# Residue by residue at a charged interface: a minibinder against a cAMP-binding domain

The surface covered by this binder is rich in positive charge. Arginines and a lysine stand along it, some on helices and some in loops, with polar side chains between them and a smaller, less polar patch at one end. The target is a cAMP-binding domain from Bacillota, of the kind found in CRP or in the regulatory subunits of cAMP-dependent protein kinases. The binder is a helical minibinder of 72 residues.

Target sequence: MLLKNKFLQLPHQIEKLQRGQVIYHQGSKIDKVGFILEGVLKCANYTNSGDEVNPHYFYEGDIFPEYLLLAGESEYIYTLVAEKRSTVILVDFQWFKNVIFSDIEWCQILIGCLAKRGLMAEKWKLCNCYGDLRTKIAYMLLEIYGVSDEDWTELKDNQRIISSKLEVSRTAYNQEMCKLEKENVIERNKSKIKIVNRAKLEAYL

Starting binder sequence: MMSEEEAKRYLRQQVAQAPDEEEAIEVGMRILRQHATLGNLESLLEEFDKAAVARGFDVDDAVDEATDELLQ

Predicted complex (target, then binder):
Amino acid sequence: MLLKNKFLQLPHQIEKLQRGQVIYHQGSKIDKVGFILEGVLKCANYTNSGDEVNPHYFYEGDIFPEYLLLAGESEYIYTLVAEKRSTVILVDFQWFKNVIFSDIEWCQILIGCLAKRGLMAEKWKLCNCYGDLRTKIAYMLLEIYGVSDEDWTELKDNQRIISSKLEVSRTAYNQEMCKLEKENVIERNKSKIKIVNRAKLEAYL
Amino acid sequence: MMSEEEAKRYLRQQVAQAPDEEEAIEVGMRILRQHATLGNLESLLEEFDKAAVARGFDVDDAVDEATDELLQ
């Protein structure tokens, strides 16, 4: 990918992260920009009682924390945790900053990343405006993941991440997916999903 | 028959003692198949994942498979 190659052309280090490893604590100074070669990172916020709230994710191929830096933040506003075993490229912020404003290709890539992030945040917000889990799942499959009724679609998120984004338990999510399968609305094969009856799925919306 | 708290403690102990990730998955899945009910499944899955994370293990795929299997 162009973004990966651009990171590798800068002075960098590569870090391997175990699942659950905290990379940066909330309040830490932002002194590096990262690119995810492999894995998933979570932006975690916690209540005083230790309950996790409003998590956000960075995926393989994503840059982080570009939007904090571009918004003028100097410190992490969340705790950054490896949600899965991960490998990241880290580049010093001062070197990164010098490059992005002198290279139109970098600017174009960053604008694209920000636009995609904003659109996805808006879609998930709309998804969670629906009051009923089946309707949320219908919207998610059709409008967020774009699941096909002609071929299998690989979902990048596992059941834990999806249920967290839908604000339900993993078991509640799985039970509803099983019902849709038994009703011949969808088919599943591990992480792949295919729509069997698109008209019925759309009718829940 | 184990209570929910007994099963959670057993899961925690067995995952903590597993020599590697593969063994942790095997023992965790066995405990889930033997002791999970509709009423305690979510709690047991959370305990399994939490114990695995403490060891640096990733059991998400196994947990998804167990959820699919046990809720069928």

On the target, the positive charge comes from R19 and K84 in loops and from R160 and R170 in helices. N158, Q159, S169 and N174 supply polar groups, and T171, Q175 and C178 line the less polar end. The starting binder met this surface with two helices and the loop joining them. Helix 3 brought L41, E42, D49 and V53, the loop brought D58, and helix 4 brought D60, V63, D64, T67, D68 and L71. Every structure here is a model, and every effect on binding was predicted by scoring those modelled interfaces, not measured. Each mutant was built on the running best, which changed only when a mutant was predicted to be better.

1. The first mutant was D64S + D68L, two substitutions on binder helix 4. D64 hydrogen-bonded to the backbone of target Q159, packed against that residue and formed a salt bridge with R170. D68 hydrogen-bonded to Q159 and N174 and formed a salt bridge with R188. The double mutant was scored, and the predicted verdict was detrimental, so the starting design remained the running best. The model placed neither S64 nor L68 with confidence, so there were no new contacts to read. Both substitutions removed a negative charge that had faced an arginine, which may have contributed, but the pair cannot be separated.

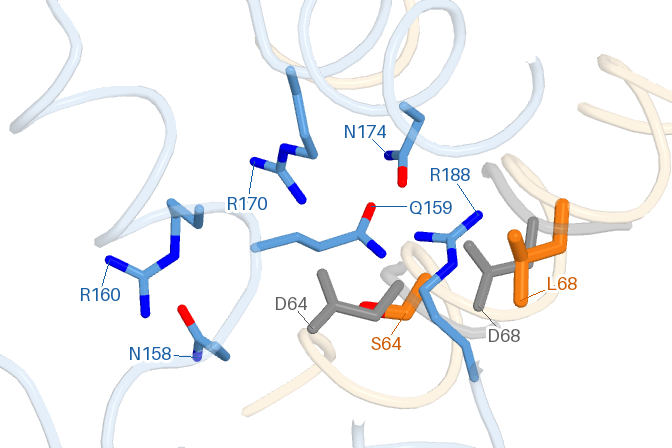
Close-up of D64S + D68L, with the old side chains in gray, the new ones in orange and target residues including Q159, R170, N174 and R188 in blue. Dashes in these pictures mark polar contacts in a single prediction; some don't hold up in repeat predictions, and the text doesn't count them.

2. The second mutant, D64R, returned to position 64 alone. The aspartate there still had its contacts with Q159 and its salt bridge with R170, and the substitution replaced its negative charge with a positive one. D64R appeared strongly detrimental to predicted binding, and the running best was unchanged. No reliable position for R64 emerged from the model. The likely reason is charge: an arginine at this point would be expected to repel R170 where the aspartate had attracted it.

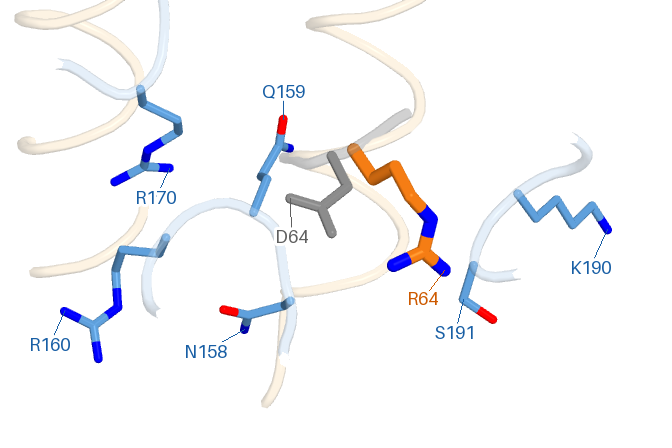
Close-up of D64R, with target residues including Q159, R160, R170 and K190.

3. The third mutant was G56S, in the loop between helices 3 and 4. G56, having no side chain, made only slight contact with target Q18, R19 and R85. With G56S adopted, the target was predicted to be held more tightly, and the mutant became the running best. The S56 side chain hydrogen-bonded to the backbone of R19. Nearby, the backbone of F57 also hydrogen-bonded to R19, and D49 gained a salt bridge with R160, while E21 lost its salt bridge with R85 and D60 lost the one with R170. A small polar side chain in place of none probably helped by adding a hydrogen bond.

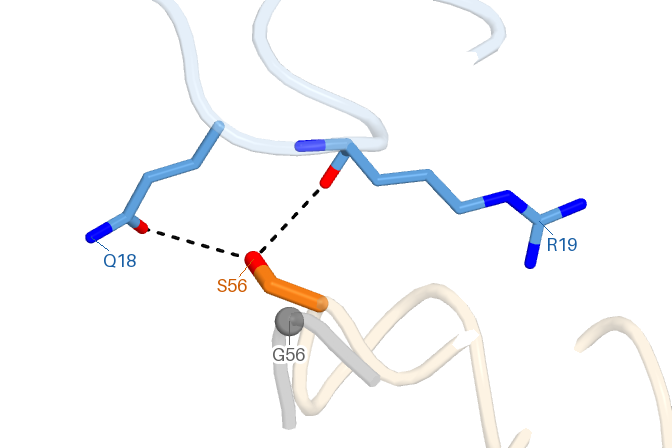
Close-up of G56S, with target residues Q18 and R19.

4. The fourth mutant was E42L + L71Y, which now carried S56 as well. E42, on helix 3, packed against target S169 and T171 and hydrogen-bonded to both the side chain and the backbone of T171. L71, near the end of helix 4, packed against T171 and N174. Scoring this mutant gave a strongly detrimental predicted verdict, and the running best stood. Neither new side chain was placed with confidence. Leucine cannot make the hydrogen bonds that E42 had made, which may be part of the reason, but this mutant alone does not show how much L71Y contributed.

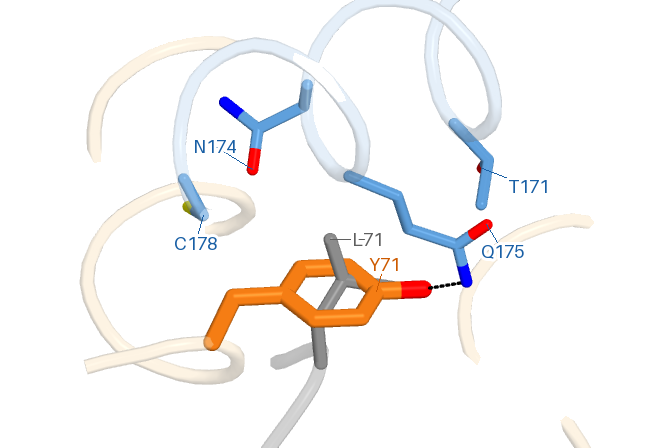
Close-up of L71Y, with target residues T171, N174, Q175 and C178.

5. The fifth mutant was E42T + V63T. E42 had the contacts with S169 and T171 just described, and V63, on helix 4, packed against the target's R170. The pair appeared detrimental to predicted binding, and the running best was kept. T42 retained a hydrogen bond to T171 but lost the rest, while T63 exchanged packing on R170 for a hydrogen bond to it. D64 also regained a salt bridge with R170. The shorter, uncharged T42 offered less to this polar corner, which may explain the result, though the share due to V63T is unknown.

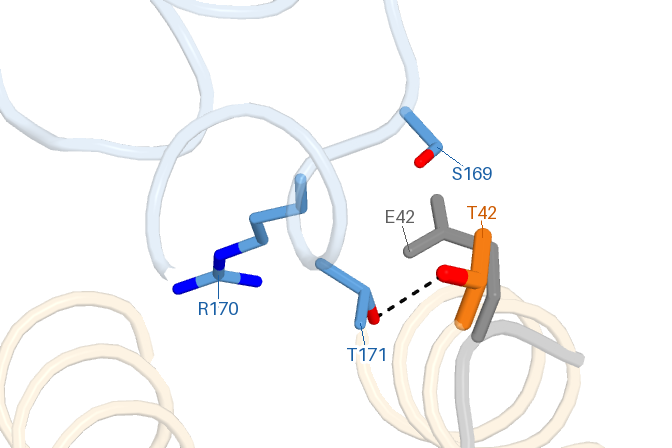
Close-up of E42T, with target residues S169, R170 and T171.

6. The sixth mutant was D60M, at the start of helix 4. D60 sat among the target's basic residues, with salt bridges to R19, K84 and R160, and it also hydrogen-bonded to N158 and packed against it. Its one evident drawback was the like charge of E83 close by. With D60M in place, the target was predicted to be held more weakly, so the running best did not change. M60 packed on N158 and R160, and L45 came to pack on R170, but L41 lost its packing on T171 and E42 its hydrogen bonds there. Methionine filled space without supplying the negative charge that three basic residues had shared, which is the likeliest cause.

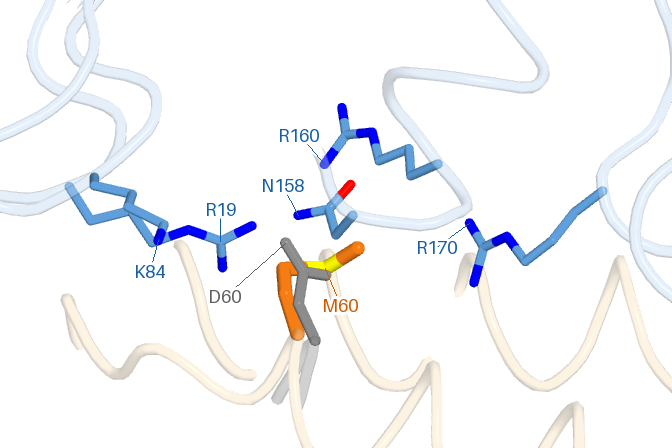
Close-up of D60M, with target residues R19, K84, N158, R160 and R170.

7. The seventh mutant was L41F, on helix 3, where L41 packed against the target's T171. The mutant was scored, and the predicted verdict was detrimental; the running best stayed in place. F41 made only glancing contact with T171. E42 gained a hydrogen bond to S169 and D64 a salt bridge with R170, but D49 lost its salt bridge with R160. The larger aromatic ring seems to have suited this spot less well than leucine.

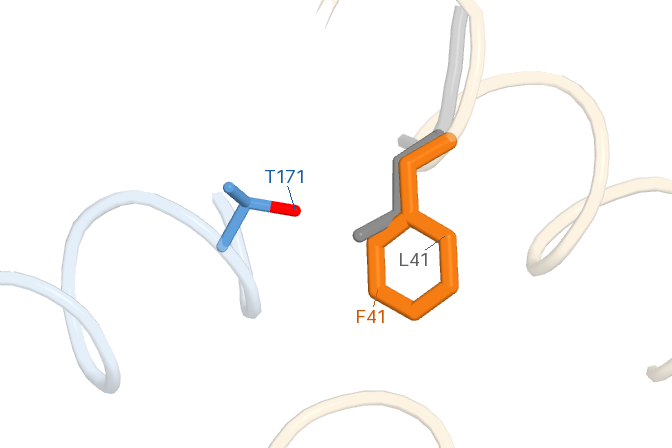
Close-up of L41F, with target residue T171.

8. The eighth mutant was D60L, a second nonpolar replacement for the aspartate that bridged R19, K84 and R160 and contacted N158. D60L appeared detrimental to predicted binding, and the running best was retained. L60 packed on R19 and K84. Elsewhere E42 formed a salt bridge with R170, L45 packed on R170 and D64 packed on N158, while L41 lost its packing on T171 and E42 gave up some of its own contacts. As with methionine, the probable cost was the missing negative charge, which the gains elsewhere did not appear to repay.

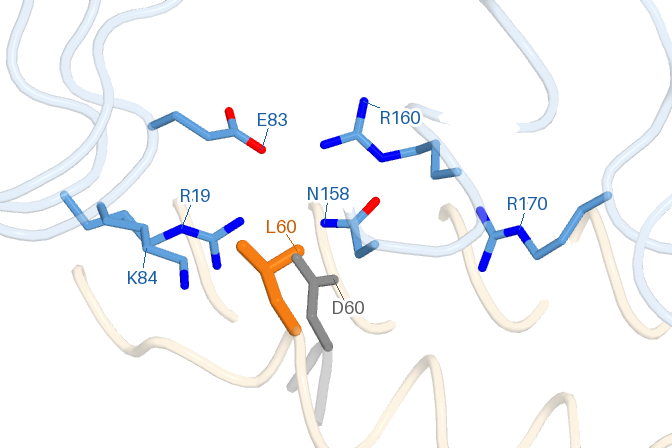
Close-up of D60L in the running best of that stage, with target residues R19, E83, K84, N158, R160 and R170.

9. The ninth mutant was S56N, at the loop position where the S56 side chain hydrogen-bonded to the backbone of R19. With S56N adopted, the target was predicted to be held far more weakly, and S56 was kept. N56 made a hydrogen bond to R85 through its own backbone, not its side chain. E21 regained its salt bridge with R85 and D64 one with R170, but F57 lost its backbone hydrogen bond to R19, D49 its salt bridge with R160, and E42 its hydrogen bond to the backbone of T171. Asparagine is polar too, so its larger size is the more likely difficulty.

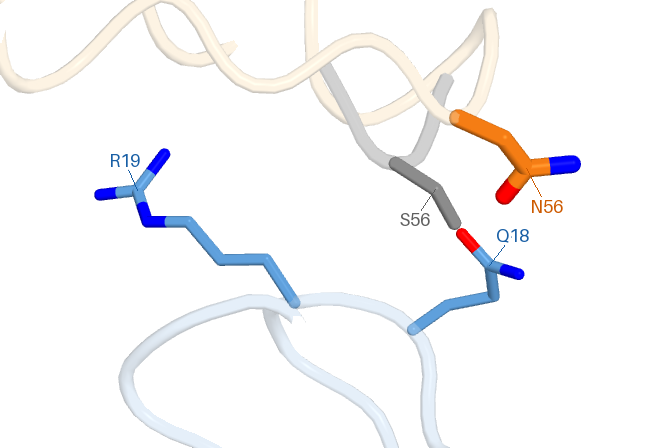
Close-up of S56N, with target residues Q18 and R19.

10. The tenth mutant was L45F + V63E. L45, on helix 3, lay only at the edge of contact with target R170 and T171, and V63 packed against R170. Once scored, the double mutant drew a strongly detrimental predicted verdict, and the running best was untouched. The model settled on no dependable position for F45 or E63. A glutamate near R170 might have been expected to help, and the contacts do not explain why the pair fared so badly.

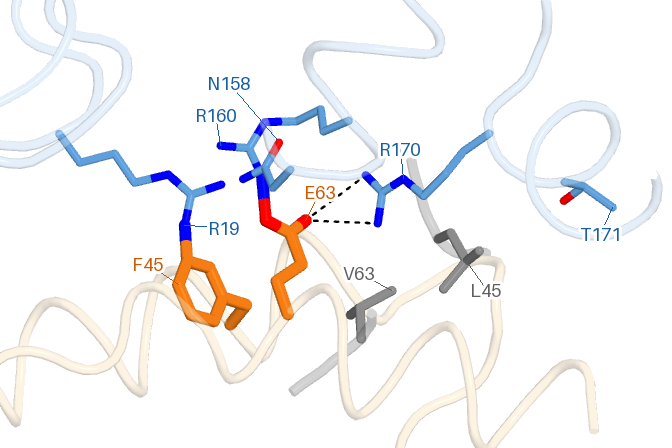
Close-up of V63E + L45F, with target residues including R160, R170 and T171.

11. The eleventh mutant was L71M, at the end of helix 4, where L71 packed against target T171 and N174. L71M appeared inconsequential for predicted binding, and the running best was left as it was. M71 packed on the same two residues and on Q175. D58 gained a salt bridge with R19, while E42 lost its packing on S169. Leucine and methionine are both nonpolar and similar in size, which fits the even result.

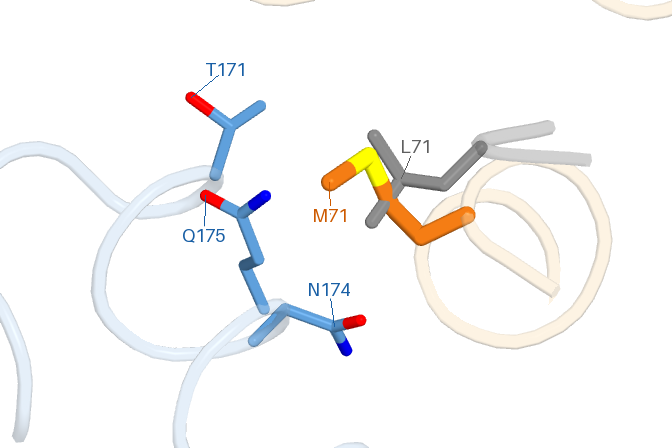
Close-up of L71M, with target residues T171, N174 and Q175.

12. The twelfth mutant was D49G + D64E. D49, on helix 3, formed salt bridges with the target's R19 and R160, and D64 packed against Q159 and hydrogen-bonded to its backbone. With both substitutions in place, the target was predicted to be held far more weakly, so neither was carried forward. G49 had no lasting contact with the target. E64 kept the Q159 contacts and added packing on N158, and V53 and D58 each gained a contact with R19. Because E64 lost none of its listed contacts, the missing charge at position 49 is the more likely cause, though the two were not tested apart.

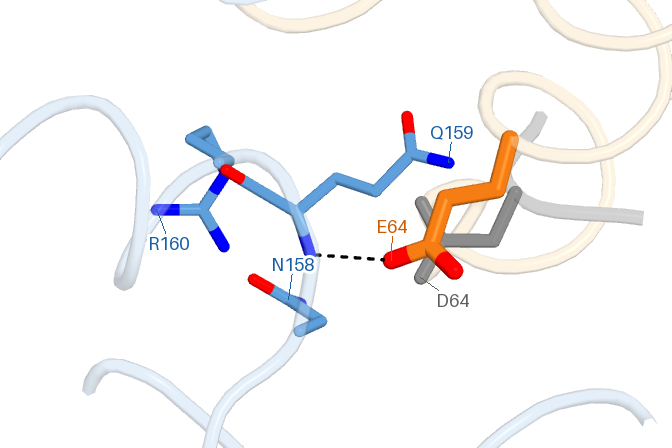
Close-up of D64E, with target residues N158, Q159 and R160.

13. The thirteenth mutant, E42L, tested without a partner a substitution seen earlier in a pair. E42 still packed on S169 and T171 and hydrogen-bonded to T171. The variant was scored, and the predicted verdict was strongly detrimental; E42 stayed. L42 had no trustworthy position in the model. The likely reason is polarity, since leucine has no means of replacing those hydrogen bonds. The result also shows that E42L alone was enough for a large predicted loss.

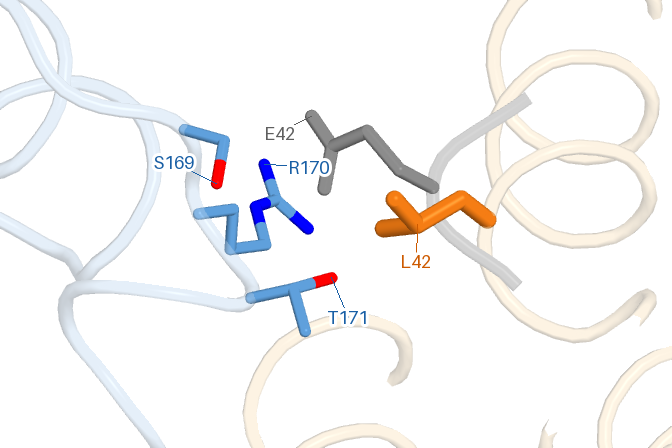
Close-up of E42L, with target residues S169, R170 and T171.

14. The fourteenth mutant was D68P, late in helix 4. D68 hydrogen-bonded to N174 and formed a salt bridge with R188. D68P appeared beneficial to predicted binding and joined S56 in the running best. P68 itself made only slight contact with N174, C178 and R188. The gains lay elsewhere: D60 and D64 both formed salt bridges with R170, and E65 packed on K190. Those added charge pairs may have outweighed the one lost at R188, but the contacts do not show why proline should have brought them about.

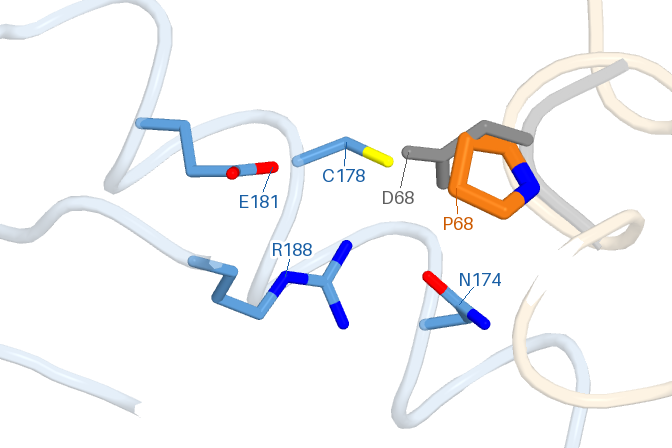
Close-up of D68P, with target residues N174, C178, E181 and R188.

15. The fifteenth mutant was D60L again, now in the background that carried P68. Here D60 was more heavily engaged than before, with salt bridges to R19, K84, R160 and R170, a backbone hydrogen bond to R170, and its contacts with N158. With D60L adopted, the target was predicted to be held far more weakly, and D60 was retained. This time L60 could not be placed with confidence. The predicted loss was larger than in the earlier background, which fits an aspartate that had more charge pairs to lose.

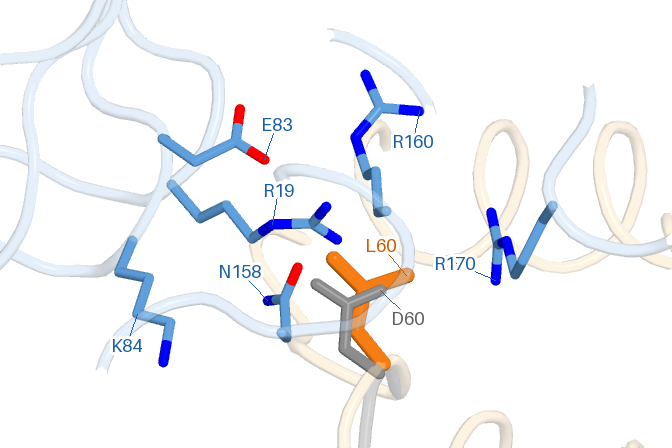
Close-up of D60L in the background carrying P68, with target residues R19, E83, K84, N158, R160 and R170.

16. The sixteenth mutant was V53E + D60Q. V53, at the end of helix 3, only grazed target R19 and G20, while D60 kept its four salt bridges. This mutant, when scored, received a detrimental predicted verdict, and the running best held. E53 packed on R19 and G20 but brought its negative charge close to E83. Q60 packed on N158 and R160 and hydrogen-bonded to R170. D58 lost a salt bridge with K84, and D64 lost one with R170. Glutamine is polar but uncharged, so it could not restore the salt bridges of D60, a probable but not isolated cause.

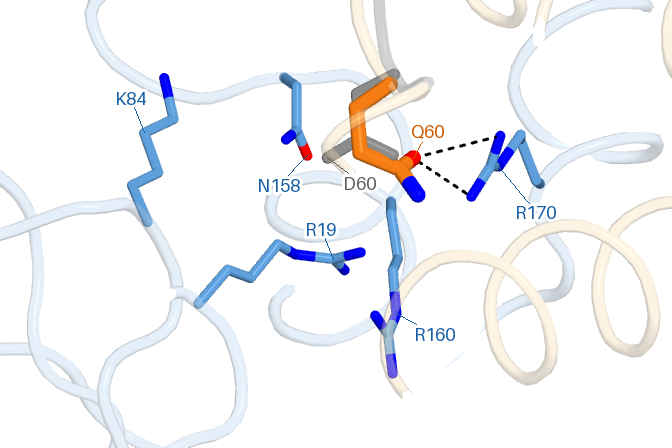
Close-up of D60Q, with target residues R19, K84, N158, R160 and R170.

17. The seventeenth mutant was V53L + D60G, which changed the same two positions, with V53 still at the fringe and D60 still bridging the basic cluster. The pair appeared strongly detrimental to predicted binding, and the running best was preserved. L53 packed on R19, but G60 had no steady contact with the target, and D58 lost its salt bridge with K84. Removing the whole side chain at position 60 took away both charge and contact, the likelier source of the loss.

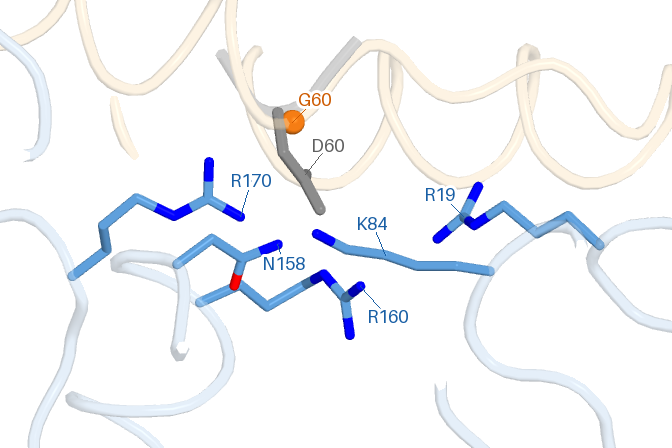
Close-up of D60G, with target residues R19, K84, N158, R160 and R170.

18. The eighteenth mutant was E42D + T67L. E42 made its familiar contacts with S169 and T171, and T67, on helix 4, packed against the target's N174. With both substitutions adopted, the target was predicted to be held more tightly, and the mutant became the running best. D42 hydrogen-bonded to the side chains of S169 and T171 and to the backbones of R170 and T171, and L67 packed on R170 as well as N174. D49 also packed on R160, while E65 lost its packing on K190. Aspartate kept the acidic character of position 42 and leucine added nonpolar bulk at 67, so either may have helped; they were not tested separately.

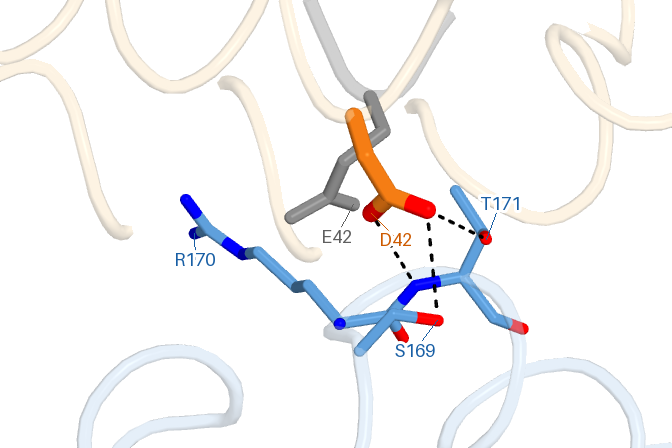
Close-up of E42D, with target residues S169, R170 and T171.

The last mutant was therefore the best design overall. It carried E42D, G56S, T67L and D68P, and it was predicted to bind far better than the starting design.

Final binder sequence: MMSEEEAKRYLRQQVAQAPDEEEAIEVGMRILRQHATLGNLDSLLEEFDKAAVARSFDVDDAVDEALPELLQ

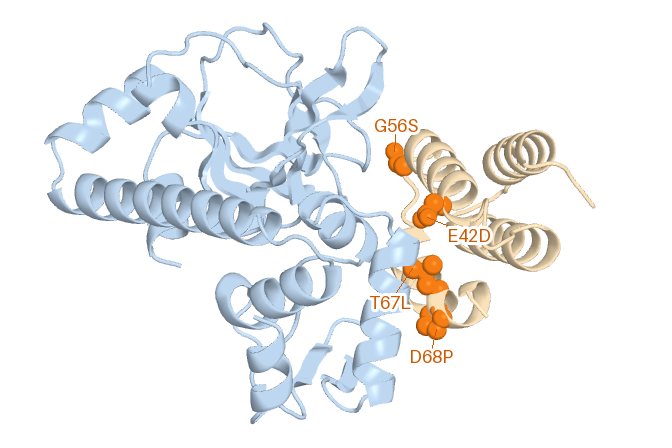
The whole final complex, with the target in pale blue, the binder in pale orange and the side chains that differ from the start as orange spheres.

What this target wants from a binder, as far as the predictions show, is negative charge set precisely among its basic residues. Position 60 gave the clearest lesson. Aspartate there reached R19, K84, R160 and R170, and methionine, leucine, glutamine and glycine were all predicted to be worse, although the last two were tried only beside a change at V53. Position 64 also favored aspartate, facing Q159 and R170. Arginine was strongly disfavored there, while serine and glutamate were tested only in losing pairs. D49 appeared useful against R19 and R160, but its loss was never tested alone.

Position 42 called for a side chain able to hydrogen-bond with S169 and T171. Leucine failed there by itself, threonine failed in a pair, and aspartate succeeded in a pair. In the loop, position 56 favored serine, small and polar, over both glycine and the larger asparagine.

Toward the less polar end, the predictions favored modest nonpolar side chains: leucine over phenylalanine at 41, leucine or methionine at 71, and perhaps leucine at 67. Valine at 63 was kept, since both replacements lost, though each had a partner. Proline at 68 was favored over aspartate for reasons the contacts leave partly open. The predictions advise against placing positive charge beside the arginines, giving up the acid at position 60, or putting leucine at position 42. Whether the final design binds at all remains a question for experiment.